Researcher: What surface does the binder cover on this Streptomyces STAS domain-containing protein?
Target: MRPLPDRAGWRAVGEITSATCPTWEQTLGQLTRRMNLPKEIVCHLEMSAVTFVDVAGASALAVAAQDLPAQRRIVIERPPATLPRLLDMFWPDLSVIEVVAR
Starting binder, a 64-residue minibinder: SNIPDFITEEQYRLLMKFLRDHLRRMIPGASAKRIEEMAESLIASFTPEDRELILRSARIAAAQ

The predicted pose of the binder on its target:
Amino acid sequence: MRPLPDRAGWRAVGEITSATCPTWEQTLGQLTRRMNLPKEIVCHLEMSAVTFVDVAGASALAVAAQDLPAQRRIVIERPPATLPRLLDMFWPDLSVIEVVAR
Amino acid sequence: SNIPDFITEEQYRLLMKFLRDHLRRMIPGASAKRIEEMAESLIASFTPEDRELILRSARIAAAQ
Repeated sequence: MRPLPDRAGWRAVGEITSATCPTWEQTLGQLTRRMNLPKEIVCHLEMSAVTFVDVAGASALAVAAQDLPAQRRIVIERPPATLPRLLDMFWPDLSVIEVVAR
Repeated sequence: SNIPDFITEEQYRLLMKFLRDHLRRMIPGASAKRIEEMAESLIASFTPEDRELILRSARIAAAQ
């Protein structure tokens, strides 16, 4: 995982599953620590190099998002289609997450 | 595609086990009957793509 050069956030790569979950959880931990700061209302997670997200990966993201202070927003950029589908399926009211497919 | 779209009994058991376990973690106060009903409703609503996504997730989790 690499910090984004032009905005607050990270670039994720590869598969995000229960088999790769430690790296994903480390990235989410860095994201949530950043977003507890008063000036970090929005963080970006760029996912165009992510090939697959399973239920464990989506669940880790959803749980991290639910733990954020009020009015925070995670912008998910270009995720694999499985991620928005899993969020709609299991977390339909999770408004802190915004998905940008482009 | 030569692969059938309908679900086998083995696939159904795997889906139900995975969904019950997942929903129990998401809704820890829900009764077993409520969890069962939610899992059955989800499976009934699945497109073939939904079914394969959850089965793939279940197989990965089982391999851990």

Modeller: Mostly a hydrophobic patch of target V55, L86, M89, F90 and W91, flanked by F52, the loop around T17, and charged E15 and R85. The binder's first and third helices make most contacts. All structures and binding changes here are predictions, not measurements.

Researcher: Does mutating the binder with I60K+A61L improve binding?

Modeller: No, predicted binding is far worse. I60 rests on target T17, while A61 grazes target S18. Lysine's charge or leucine's bulk may fit poorly there, but the variant has no reliable pose.

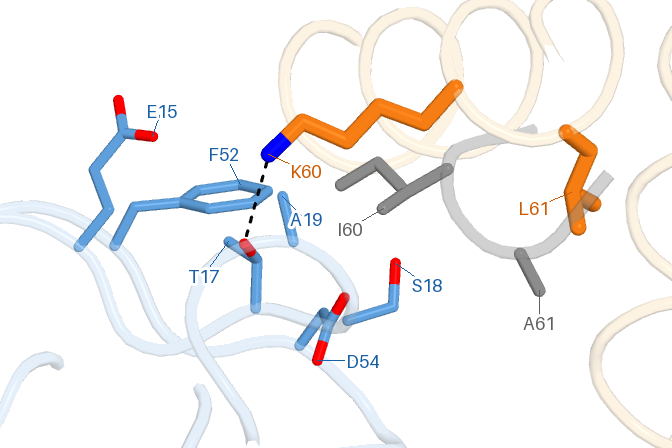
I60K+A61L near target T17 and S18, with old side chains gray, new ones orange and target residues blue. Dashes in these pictures mark polar contacts in a single prediction; the text follows the consensus of the predictions, so the two can differ.

Researcher: Against the starting design, does F46W+D50N bind better?

Modeller: No, predicted binding declines sharply, leaving the pose uncertain. Both original residues touch target M89, and D50 forms a salt bridge with target R85. Neutral asparagine cannot keep that charge pairing, and tryptophan may be too large.

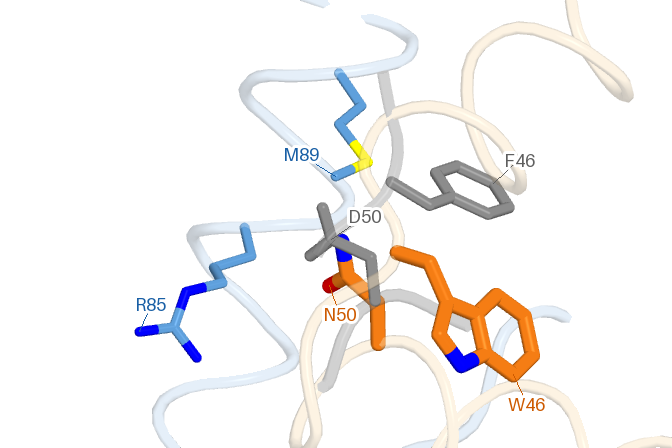
F46W+D50N near target R85 and M89.

Researcher: Suppose I27L+I54M are introduced. What happens?

Modeller: Binding likely improves greatly, making this the best design so far. M54 keeps isoleucine's contacts with target M89 and F90 and adds V55, perhaps through its longer reach. Position 27 has no steady contact either way, though it could contribute.

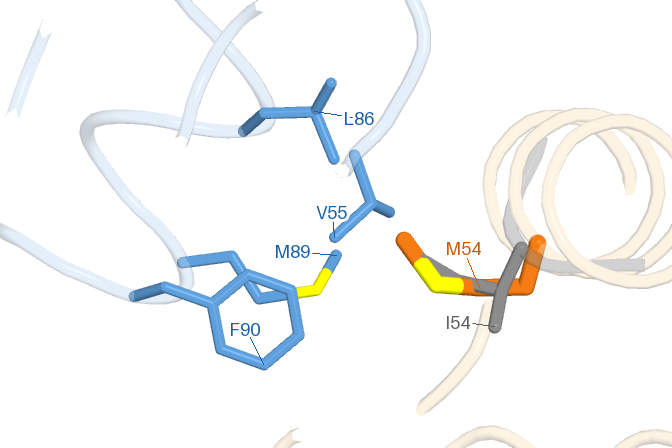
I54M among target V55, L86, M89 and F90.

Researcher: Which binds more tightly, R56W+S57I or the best design so far?

Modeller: The latter, by a wide predicted margin. R56 pairs with target E15 and lies against F52, while S57 hydrogen-bonds to the backbone of target V55. The variant cannot be placed confidently, plausibly because it gives up both charge and hydroxyl.

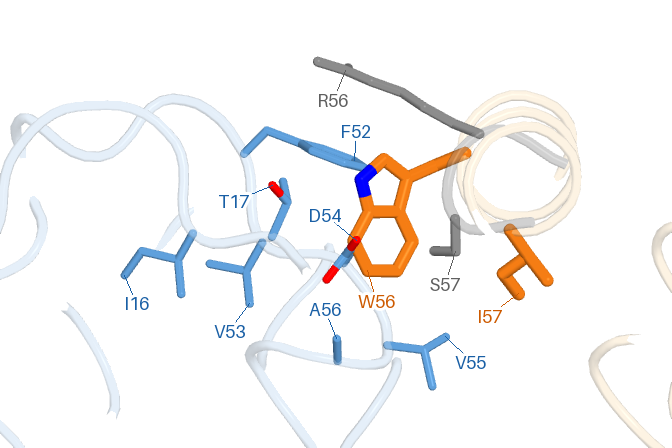
R56W+S57I overlaid on the earlier pose, near target F52, D54 and V55.

Researcher: Evaluate I60Q+Q64L: better, worse or equivalent?

Modeller: Much worse in the prediction, with no dependable pose. I60 covers target T17, and Q64 meets target S18 and A19. Swapping nonpolar and polar character may mismatch this loop.

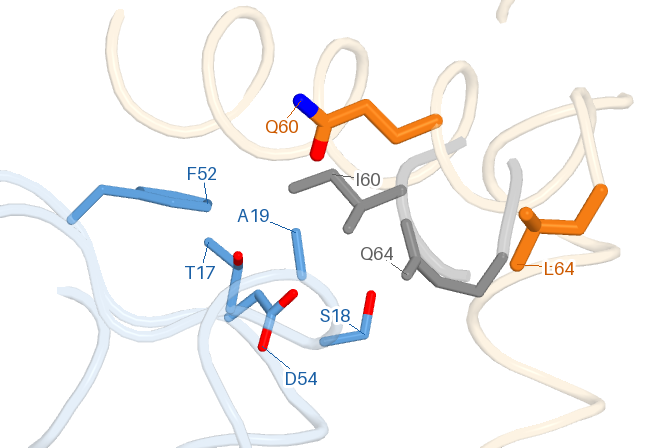
I60Q+Q64L near target T17, S18 and A19.

Researcher: How does L19V+M26T change engagement with the target?

Modeller: It weakens predicted engagement drastically, and the placement becomes unclear. L19 brushes target F90, and M26 sits against F90 and W91. Shorter, beta-branched replacements may lose reach and destabilize the helix.

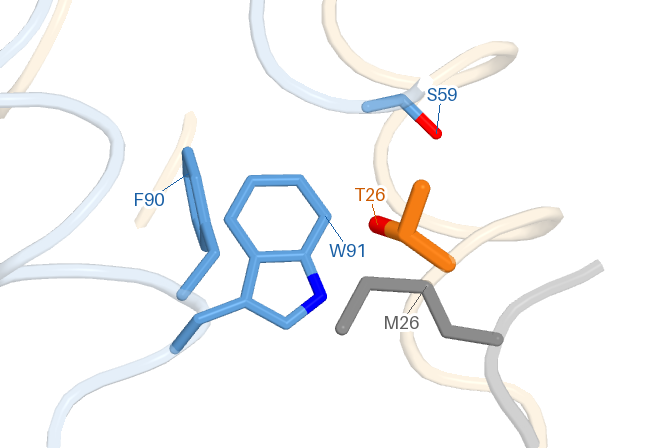
M26T near target F90 and W91.

Researcher: Does H22F+M54F improve binding?

Modeller: Yes, in the prediction, so it becomes the best design so far. F22 keeps histidine's contacts with target V55, F90 and W91. F54 keeps methionine's and adds target L86, while binder S57 gains target D54. Nonpolar rings plausibly suit this greasy patch, though neither mutation is isolated.

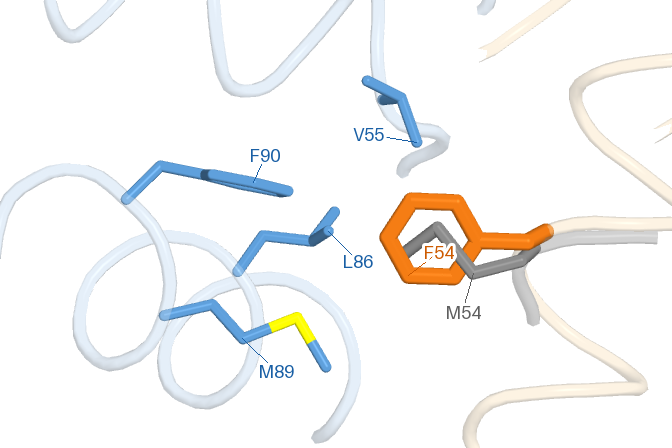
M54F among target V55, L86, M89 and F90.

Researcher: Compared with that design, does L14F+L23Y bind better?

Modeller: No, predicted binding declines. Neither leucine has a steady contact, and afterwards only F14 grazes target V55. Binder F18 and L19 gain target F90, and binder L42 gains target M89. However, binder F22 loses target V55, and binder M26 loses target F90 and W91, suggesting an unfavorable shift of the first helix.

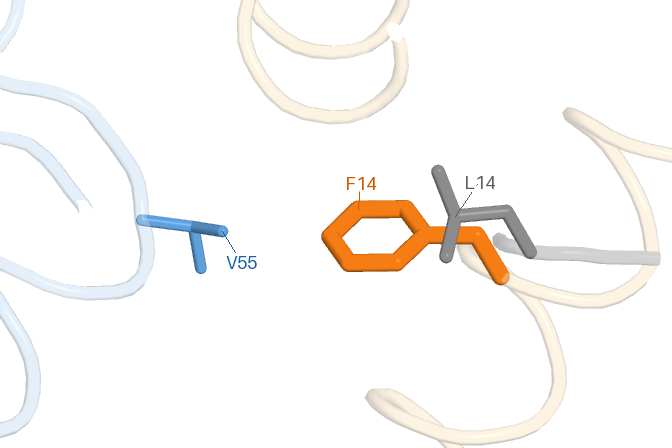
L14F near target V55, with the old binder overlaid on the new pose.

Researcher: Suppose L23Y+A30L are introduced instead?

Modeller: Probably little change, so the pair is not kept. Y23 now reaches target F90, while position 30 still has no steady contact. Binder M26 loses target F90 and binder F46 loses target M89, possibly cancelling the gain.

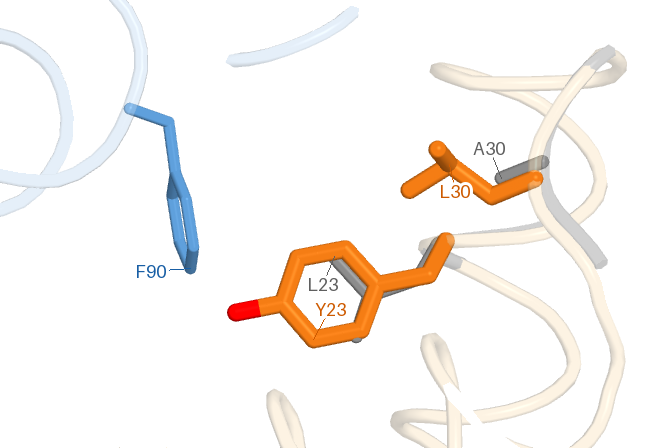
L23Y+A30L with target F90.

Researcher: Which binds more tightly, F22S+L42A or the best design so far?

Modeller: The best design so far, by a large computed margin. F22 spans target V55, F90 and W91, and L42 also meets F90. Small replacements presumably uncover that patch, and no convincing pose emerges.

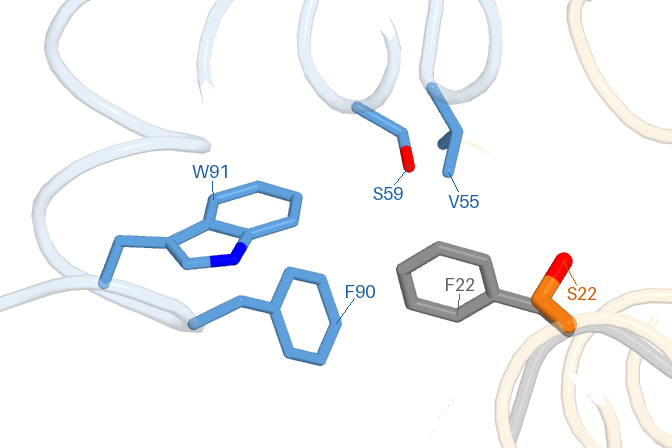
F22S overlaid on the earlier pose, near target V55, F90 and W91.

Researcher: Evaluate D50L+L53I.

Modeller: A far worse binder in the prediction, with an unresolved pose. Leucine cannot replace D50's salt bridge to target R85. Isoleucine, branching nearer the backbone, may also miss L53's fit against target F52, T82 and L86.

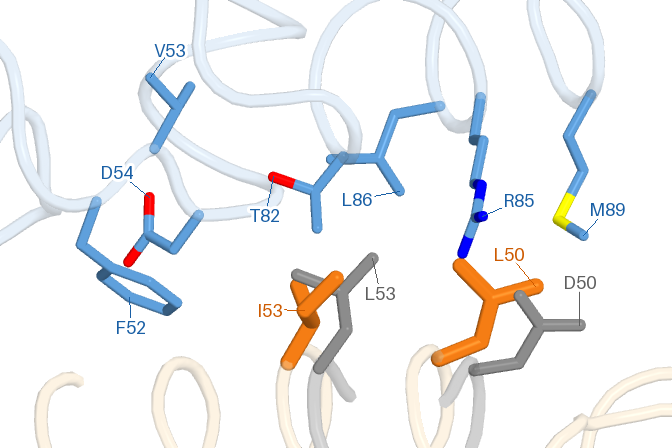
D50L+L53I near target F52, T82, R85 and L86.

Researcher: How does F18M+F46E change engagement?

Modeller: Predicted engagement weakens severely, without a trustworthy pose. F18 leans on target V55 and F46 on target M89. Both rings disappear, and glutamate may bring an unwelcome charge to nonpolar surroundings.

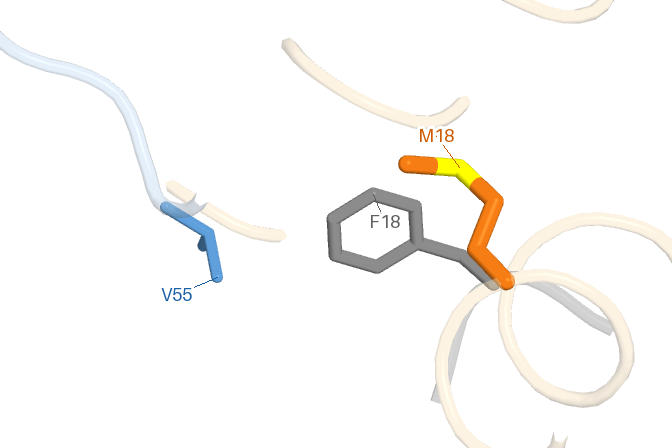
F18M overlaid on the earlier pose, near target V55.

Researcher: Does L53Y+F54W improve binding?

Modeller: No, predicted binding is worse. Y53 trades target L86 for D54 and V55, and hydrogen-bonds to the backbone of target V53 and V55. W54 and binder F46 lose target M89, and binder S57 loses target D54. The larger rings may disturb packing more than the hydrogen bonds repay.

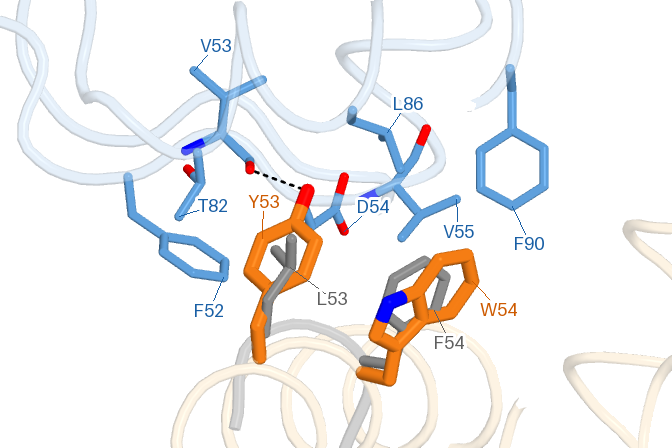
L53Y+F54W near target F52, V53, V55 and L86.

Researcher: Against the best design so far, does F18L+F54Y bind better?

Modeller: No, predicted binding falls steeply, and the pose is doubtful. Leucine removes the ring touching target V55. Tyrosine may bury a hydroxyl where F54 nestles among target V55, L86, M89 and F90.

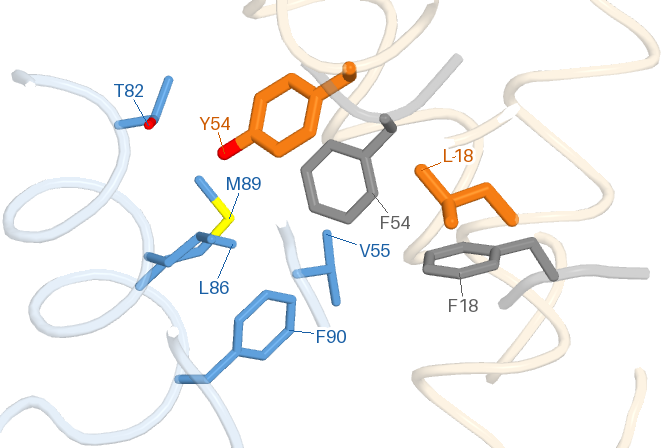
F18L+F54Y near target V55, L86, M89 and F90.

Researcher: Suppose Q11E+L14F are introduced?

Modeller: Binding likely improves, giving a new best design so far. Neither position steadily touches the target before or after, and binder F46 loosens from target M89, so contacts don't explain the gain. L14F also appeared in a weaker variant, so its own effect is unclear.

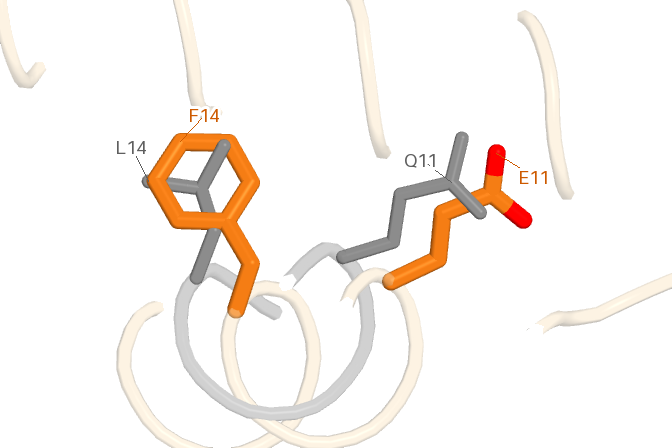
Q11E+L14F, with no target residue close enough to draw.

Researcher: Which binds more tightly, that design or its M26F+F46L variant?

Modeller: That design is predicted to bind far more tightly. F26 keeps target W91 but exchanges F90 for V63, while binder F22 trades target W91 for S59. Position 46 only skims target M89 either way. A rigid ring at 26 may crowd F22.

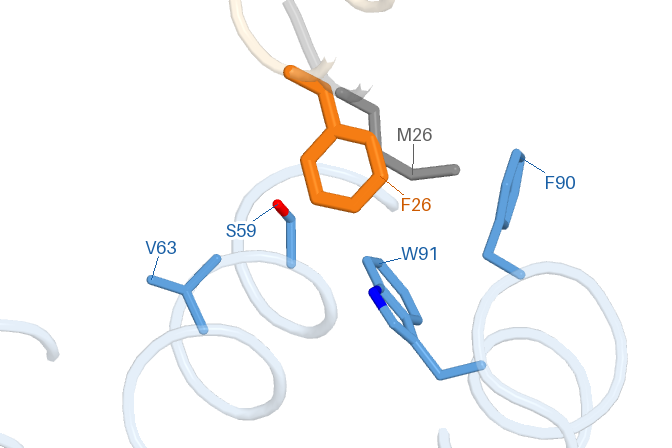
M26F near target S59, V63, F90 and W91.

Researcher: Evaluate F18Y+S57R.

Modeller: A much worse binder, as modelled, with no settled pose. Little S57 fits against target D54 and V55, bonding to the latter's backbone, and arginine probably lacks room. Tyrosine adds polarity to F18's contact with target V55.

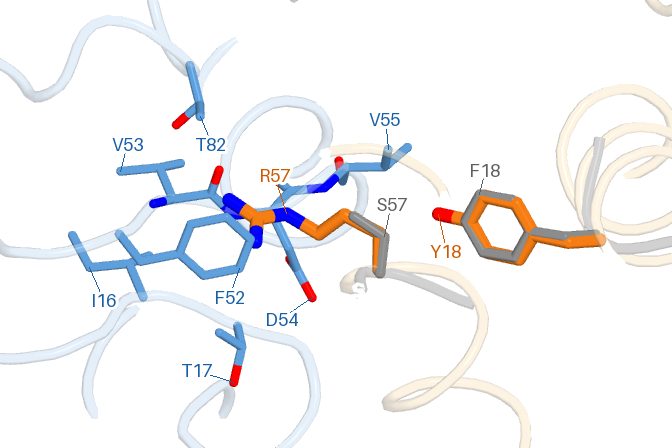
F18Y+S57R overlaid on the earlier pose, near target D54 and V55.

Researcher: How does F22I+L42R change engagement?

Modeller: It greatly weakens predicted engagement, and no placement is credible. Isoleucine lacks F22's broad face for target V55, F90 and W91, while arginine puts a charge where L42 meets target F90. Either could be responsible.

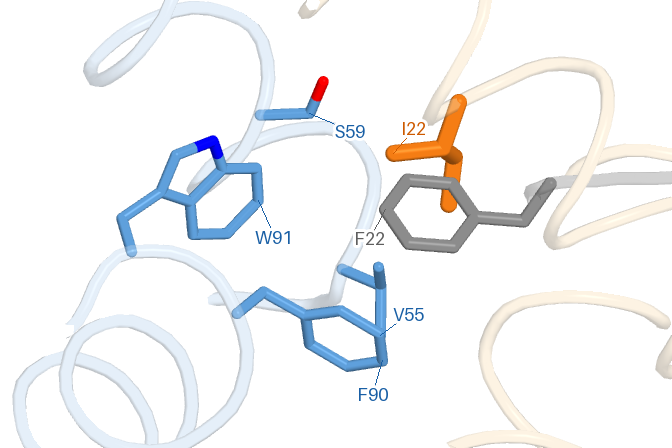
F22I near target V55, F90 and W91.

Researcher: Which design is best overall?

Modeller: The one carrying Q11E+L14F+H22F+I27L+I54F. It is predicted to bind far better than the start, with a confidently modelled interface.
Final binder: SNIPDFITEEEYRFLMKFLRDFLRRMLPGASAKRIEEMAESLIASFTPEDRELFLRSARIAAAQ

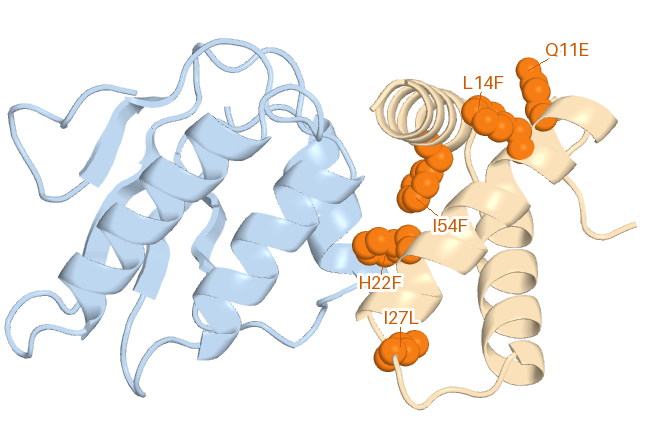
The final complex, with the target pale blue, the binder pale orange and changed side chains as orange spheres.

Researcher: What does this target want from a binder?

Modeller: The predictions favor nonpolar cover over target V55, L86, M89, F90 and W91: phenylalanines at binder positions 18, 22 and 54, flexible methionine at 26, and leucines at 42 and 53. Around that core, they favor binder D50 and R56 pairing with target R85 and E15, small S57 bonding to the target backbone, and I60 and Q64 along the loop at target T17 to A19.

They disfavor removing those salt bridges, shrinking or charging the hydrophobic core, and adding bulk at 26, 53 or 57, or beyond phenylalanine at 54. Because mutations come in pairs, each single-position preference remains an inference.